The starting design was a 121-residue nanobody modelled against a HicB family antitoxin from a Porphyromonas type II toxin-antitoxin system.

Starting nanobody: QVQLVESGGGLVQAGGSLRLSCTASGYDSDGYFEAWYRQAPGKERELVAAISFFDYELYADSVKGRFTISRDNTKNTVSLQMDSLKPEDTAVYYCNAIRLVSGSSRQHQFWGQGTQVTVSS

Target: MNTITAHIEGTKSKGFAIYANAFDSVIATDGKTVAEAQANFREAIETTALSYEETGDNDIAQALREAEVEYIYDVSALFSLFKDINASQFIKRTSISNETLRQWRAGQKVPKHRLQEVESAIHQLAEELRAVRLR

This is the structural model for those sequences.
Amino acid sequence: MNTITAHIEGTKSKGFAIYANAFDSVIATDGKTVAEAQANFREAIETTALSYEETGDNDIAQALREAEVEYIYDVSALFSLFKDINASQFIKRTSISNETLRQWRAGQKVPKHRLQEVESAIHQLAEELRAVRLR
Amino acid sequence: QVQLVESGGGLVQAGGSLRLSCTASGYDSDGYFEAWYRQAPGKERELVAAISFFDYELYADSVKGRFTISRDNTKNTVSLQMDSLKPEDTAVYYCNAIRLVSGSSRQHQFWGQGTQVTVSS
């Protein structure tokens, strides 16, 4: 039961970068969409496994191939991934200014307590969406 | 022609501190993921710490809480502050950079020459 925790960030080219520490090595890839970046990341895992086989490290190669990948998003990627969410309207659910949000979307580091505030607001929105009934 | 040059290695007593620096030249884009690796005699090279383009930090479990990676983009320098050093931290430490190439699964890696860190009992 091996899990690779992979992190997704936005890039300056409006794409996505994915990176992880996988068995004491960094694997890093990118793509124009999250799906493309994820596919490239899985291919990079296989290429890394082949390299371990070539050096005789077959146990590590097998562990890489069997690992589950768990993705964690940076705020820089969040609103690029969920384009249906208007970022400037969403942030009104928090105490965070639009100027601050703009800086975070461009890659400025987010304080830990603010991450909790943004995540809580996302979950509140999800509950509101789940409650919608139409006729 | 990416070049990575490490400095700051040396001999230090257990419990002491040391700061490594890696200065990069020849970067042709802003998309470099940077890391420190180490290799002890007879062992495979292993990740110590890495820093993403947006300053997210990754650490090996064996160094969490003792080592801190940081970057100064104005000088193209990545540093590793090593505190509470132990004899098992003795190794050659290597600076590494990975160039991200959009739409590619291939990693393009660059390595420094390494700097020796020796921690005595």

All structures were predicted, and every binding outcome was inferred from them rather than measured. Residues are numbered sequentially along each chain, not by an antibody scheme.

The binder's F33 in CDR1 and S52, Y56 and L58 in CDR2 gathered around target Y19, with S52 also hydrogen-bonding to target E9. Framework residues Y37 and L47 lay along the target stretch from D24 to V26, while CDR3 ran past target A28 and D30 toward a helix bearing N40 and E43. At each step, a script mutated the parent, the best design up to that point.

In step 1, the F54A/I98W/V101R variant was, by the model's reckoning, a weaker binder than the parent. Binder F54 had rested against target E9, G10, S76 and G107, I98 had met target V26, and V101 had grazed target D30. The variant could not be placed reliably, so its contacts offered no explanation.

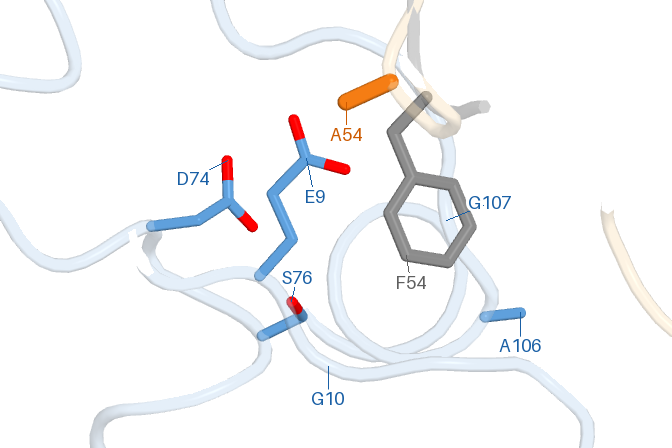
F54A is shown near target E9, G10, S76 and G107, with the old side chain gray, the new one orange and target residues blue. Each close-up shows one of several predicted models, with close polar atoms joined by dashes; the text follows the consensus of the predictions, so the two can differ.

Step 2 gave S102G/S104T/S105G, which was predicted to bind better and became the parent. Binder position 105 exchanged contacts with target N40 and E43 for backbone hydrogen bonds to target T29 and D30. T104 gained a backbone bond to that aspartate, while position 102 lost its own. Glycine's flexibility may have let the loop settle against the target strand.

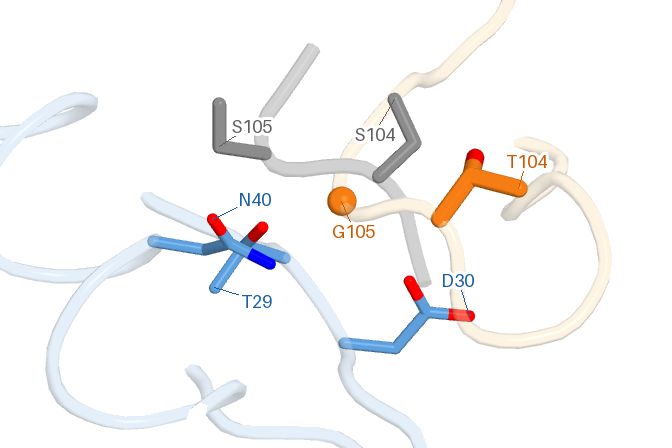
S105G and S104T are shown near target T29, D30 and N40, with the old binder laid onto the new pose.

In step 3, S52N/F53Y/L58R/L100F greatly weakened predicted binding. In the parent, S52 and L58 had flanked target Y19, F53 had met target K12, and L100 had covered target A28 to D30. No dependable pose emerged, and with several contact sites altered together, no single mutation could be blamed.

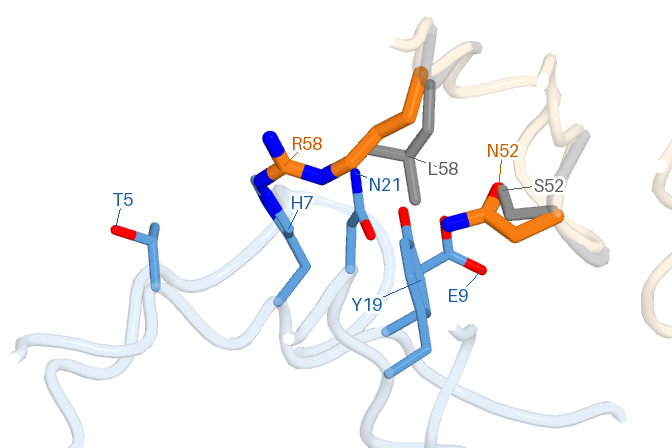
L58R and S52N are overlaid on the parent's pose near target E9, Y19 and N21.

In silico, F53L/G102L/G103I sharply lowered affinity in step 4. The binder shifted: residue 53 moved from target K12 to T11, and Y56 left target H7 and Y19. L102 stayed marginal, while I103 lost glycine's backbone bond to target D30, suggesting that the loop accommodated bulk poorly.

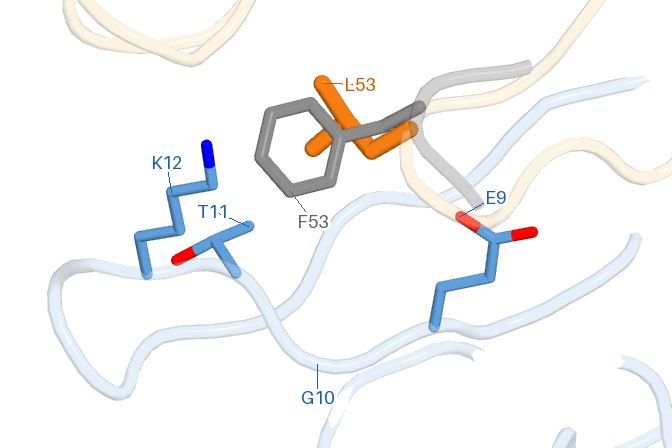
F53L is shown beside target E9, G10, T11 and K12.

In step 5, F33S/F53L/F54W/L100Q rendered the modelled binder far less potent at binding, with no credible pose. Binder F33 had contacted target A17 and Y19, and F53 and F54 had lain by target K12 and E9. Polar replacements at 33 and 100 may have removed useful nonpolar packing, although neither was tested alone.

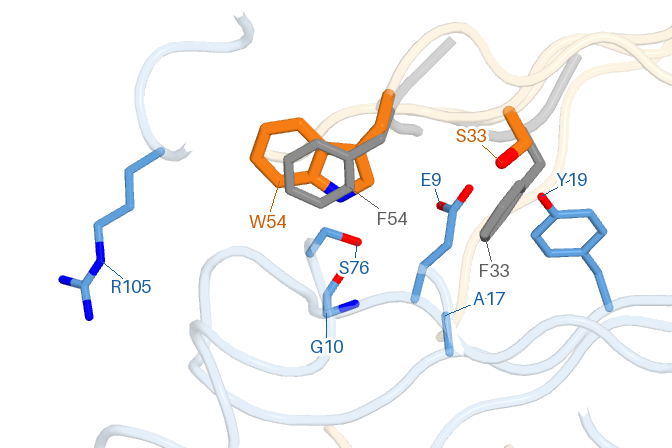
F54W and F33S are overlaid on the parent's pose near target E9, A17, Y19 and S76.

The model rated step 6, F53K/F54L/G102P, a much weaker binder than the parent. The mutations removed aromatic rings that had met target K12, E9 and S76, and put a rigid proline into CDR3 near target D30. Either change could have mattered, but the variant's placement was too uncertain to tell.

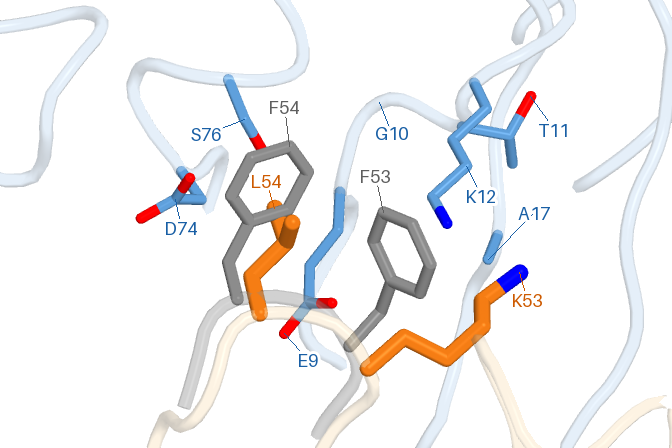
F54L and F53K are shown near target E9, K12 and S76.

For S29K/F33L/L58K/G105F in step 7, the prediction was much poorer binding, without a settled pose. Binder S29 had only brushed target K12, but F33 and L58 had both leaned on target Y19. Disturbing that patch, or crowding the backbone bonds from G105 to target T29 and D30, could account for the loss.

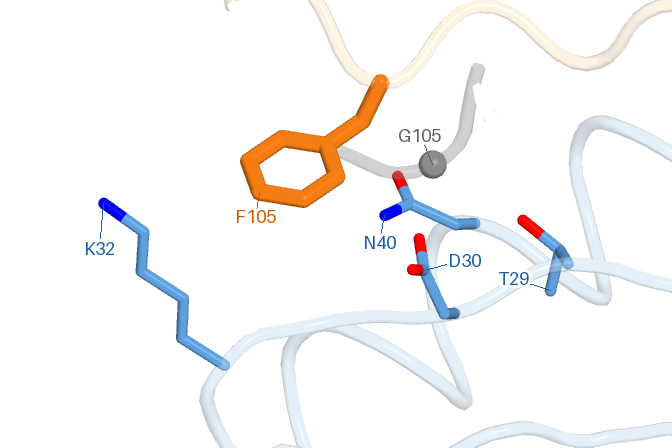
G105F is overlaid on the parent's pose near target T29, D30, K32 and N40.

In step 8, S29W/S52L weakened computed binding. Binder W29 found no lasting contact, and L52 still touched target E9 but lacked the hydroxyl that had bonded to it. The pose shifted, and binder Y37 lost its hydrogen bond to the target V26 backbone. The small polar serine may have helped hold the binder in register.

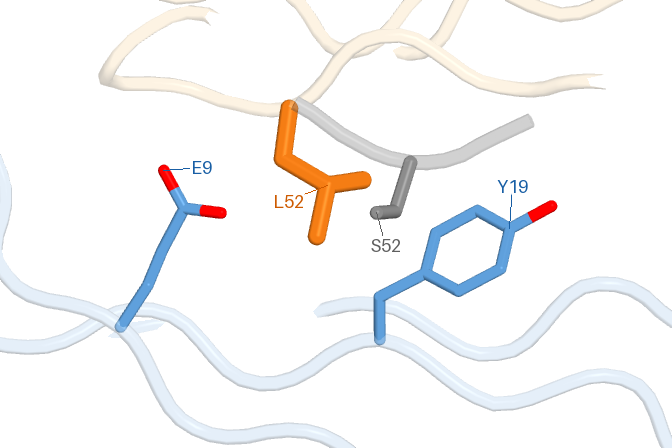
S52L is shown with target E9 and Y19.

In step 9, F33I/V101G raised affinity in silico and was carried forward. Binder I33 kept the contact with target Y19 but gave up target A17, which binder L100 now reached. G101 and its neighbor G102 both gained backbone hydrogen bonds to target D30. A closer CDR3 fit was a plausible cause, though the two mutations were not separated.

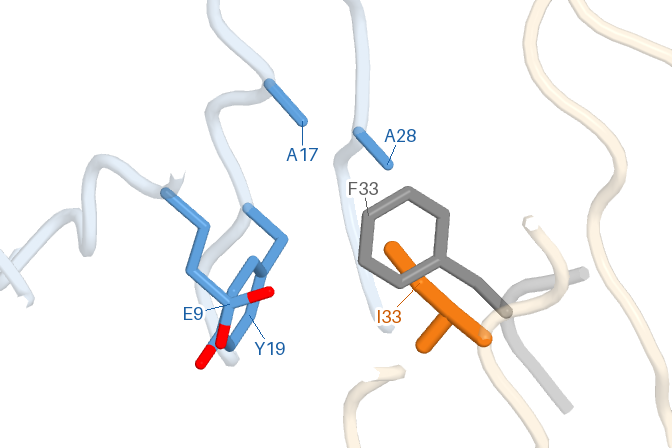
F33I is shown among target E9, A17, Y19 and A28.

In step 10, F53M/F54A/Y56G/Q107R made the nanobody a more potent binder in the prediction, and the variant became the parent. M53 and A54 formed backbone hydrogen bonds to target E9, while G56 largely withdrew from target H7 and Y19. Binder L58 extended its packing to target A20 and N21. R107 bonded to the target A28 backbone, which glutamine had only skimmed, and lay against target A44. Shedding aromatic bulk may have let the CDR2 backbone approach the target. F54A had also been part of the weaker step 1 variant, so a group's result did not establish each member's effect.

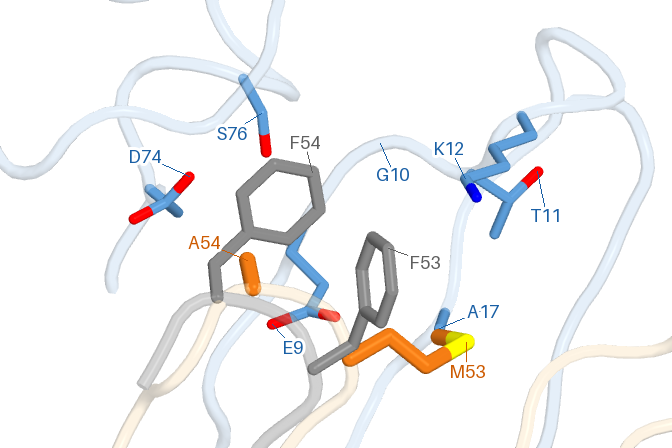
F54A and F53M are shown near target E9, G10, K12 and S76.

By the model's estimate, the E34M/E57T variant of step 11 was about as good a binder as the parent, which was retained. Binder position 34 made no steady contact in either form. T57 gave up a salt bridge to target K109 and only grazed target Y19, suggesting that the bridge was dispensable.

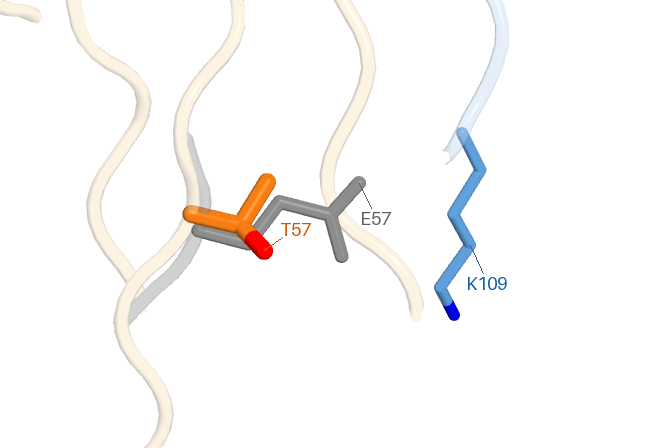
E57T is shown with target K109.

Step 12 produced S29F/G31D, which was expected to bind about the same and was not adopted. Neither binder position had engaged the target steadily. F29 now brushed target K12, and D31 lay against target T11 and K12, bonding to the latter's backbone. The contacts did not explain why these additions brought no clear gain.

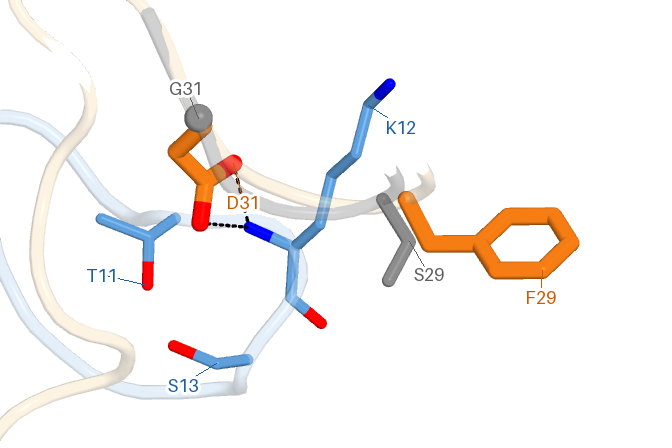
G31D and S29F are shown beside target T11, K12 and S13.

In step 13, M53K/G56Y/G103Y/G105Y severely weakened modelled binding and left no trustworthy pose. Binder M53 had bonded through its backbone to target E9, as G103 and G105 had to target D30. Earlier parents had accommodated Y56, so crowding by the CDR3 tyrosines, or the new lysine, seemed a likelier cause.

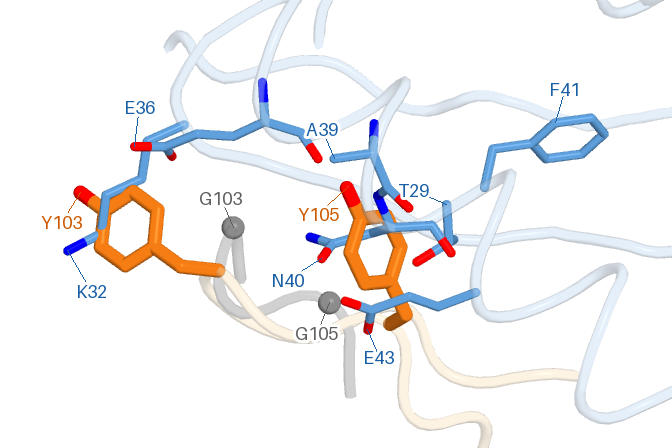
G105Y and G103Y are overlaid on the parent's pose near target T29, K32, N40 and E43.

In step 14, S52D/Y59F/G105N greatly lowered computed affinity. Binder Y59 had scarcely met target N21, whereas S52 had bonded to target E9 and G105 to target T29 and D30. An aspartate beside that glutamate could have been repelled, and asparagine could have hindered CDR3, but no reliable pose supported either idea.

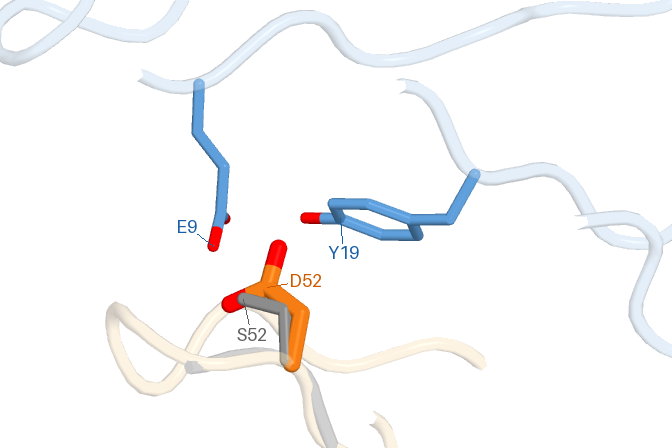
S52D is overlaid on the parent's pose beside target E9 and Y19.

In step 15, L58P/Y59G/G103R left the nanobody far less able to bind in the model. Binder L58 had covered target Y19, A20 and N21, and G103 had bonded to target D30. Proline followed by glycine may have destabilized the binder strand, and arginine may have crowded CDR3, although the new contacts could not be determined.

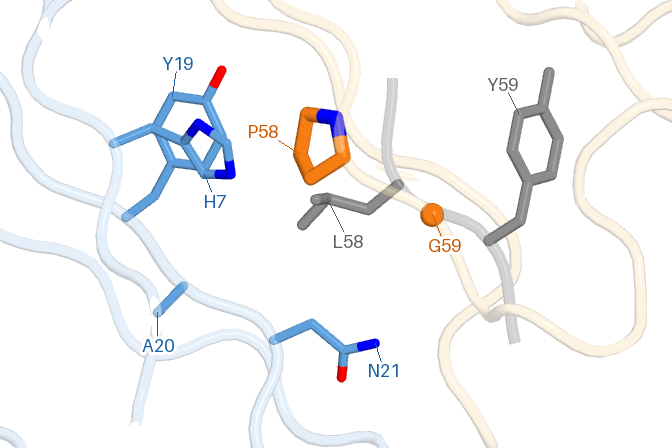
L58P and Y59G are shown near target H7, Y19, A20 and N21.

The model judged S52K/L100Q/G103R, in step 16, a much weaker binder than the parent. Long polar side chains replaced the serine bonded to target E9, the leucine over target A28 to D30 and a glycine bonded to target D30. Without a convincing pose, their contributions remained unresolved.

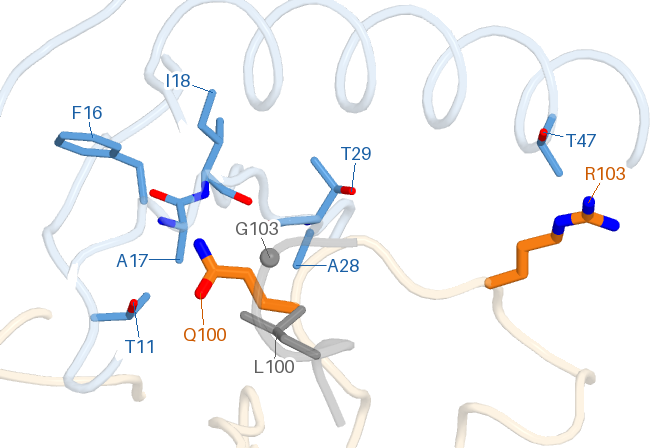
L100Q and G103R are overlaid on the parent's pose near target A17, A28 and T29.

The best design overall came from step 10 and carried F33I/F53M/F54A/Y56G/V101G/S102G/S104T/S105G/Q107R. It was predicted to bind far better than the starting design, with moderate confidence in its modelled interface.

Final nanobody: QVQLVESGGGLVQAGGSLRLSCTASGYDSDGYIEAWYRQAPGKERELVAAISMADGELYADSVKGRFTISRDNTKNTVSLQMDSLKPEDTAVYYCNAIRLGGGTGRRHQFWGQGTQVTVSS

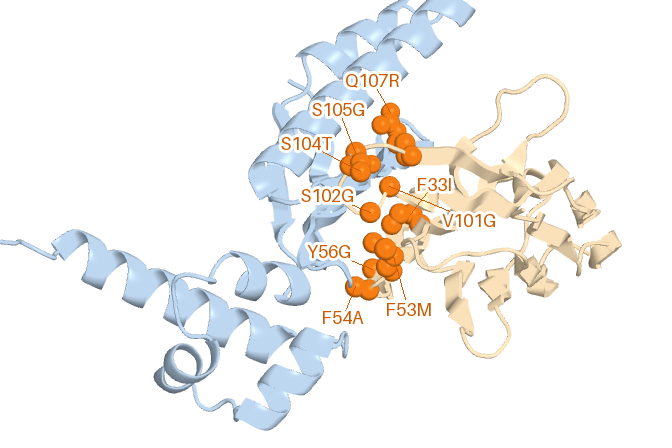
The final complex is shown with the target pale blue, the binder pale orange and side chains that differ from the start as orange spheres.

Overall, the predictions favored a binder that brought its backbone close to the target's strands. In CDR3, this meant glycines at 101, 102, 103 and 105 with T104, all bonding to target D30, flanked by nonpolar L100 and by R107 reaching target A28 and A44. In CDR2, it meant a small hydroxyl side chain at 52 and the backbones of M53 and A54 directed at target E9. Nonpolar I33 and L58 covered target Y19, while framework Y37 and L47, which were never varied, held target D24 to V26.

The predictions disfavored variants that enlarged binder positions 103 or 105, replaced S52, put a charge or proline at 58, or made 100 polar or aromatic. Because mutations always came in groups, these preferences remained inferences. Together they pointed to a compact, flexible CDR3 against target D30, hydrogen-bond donors at target E9 and nonpolar packing around target Y19.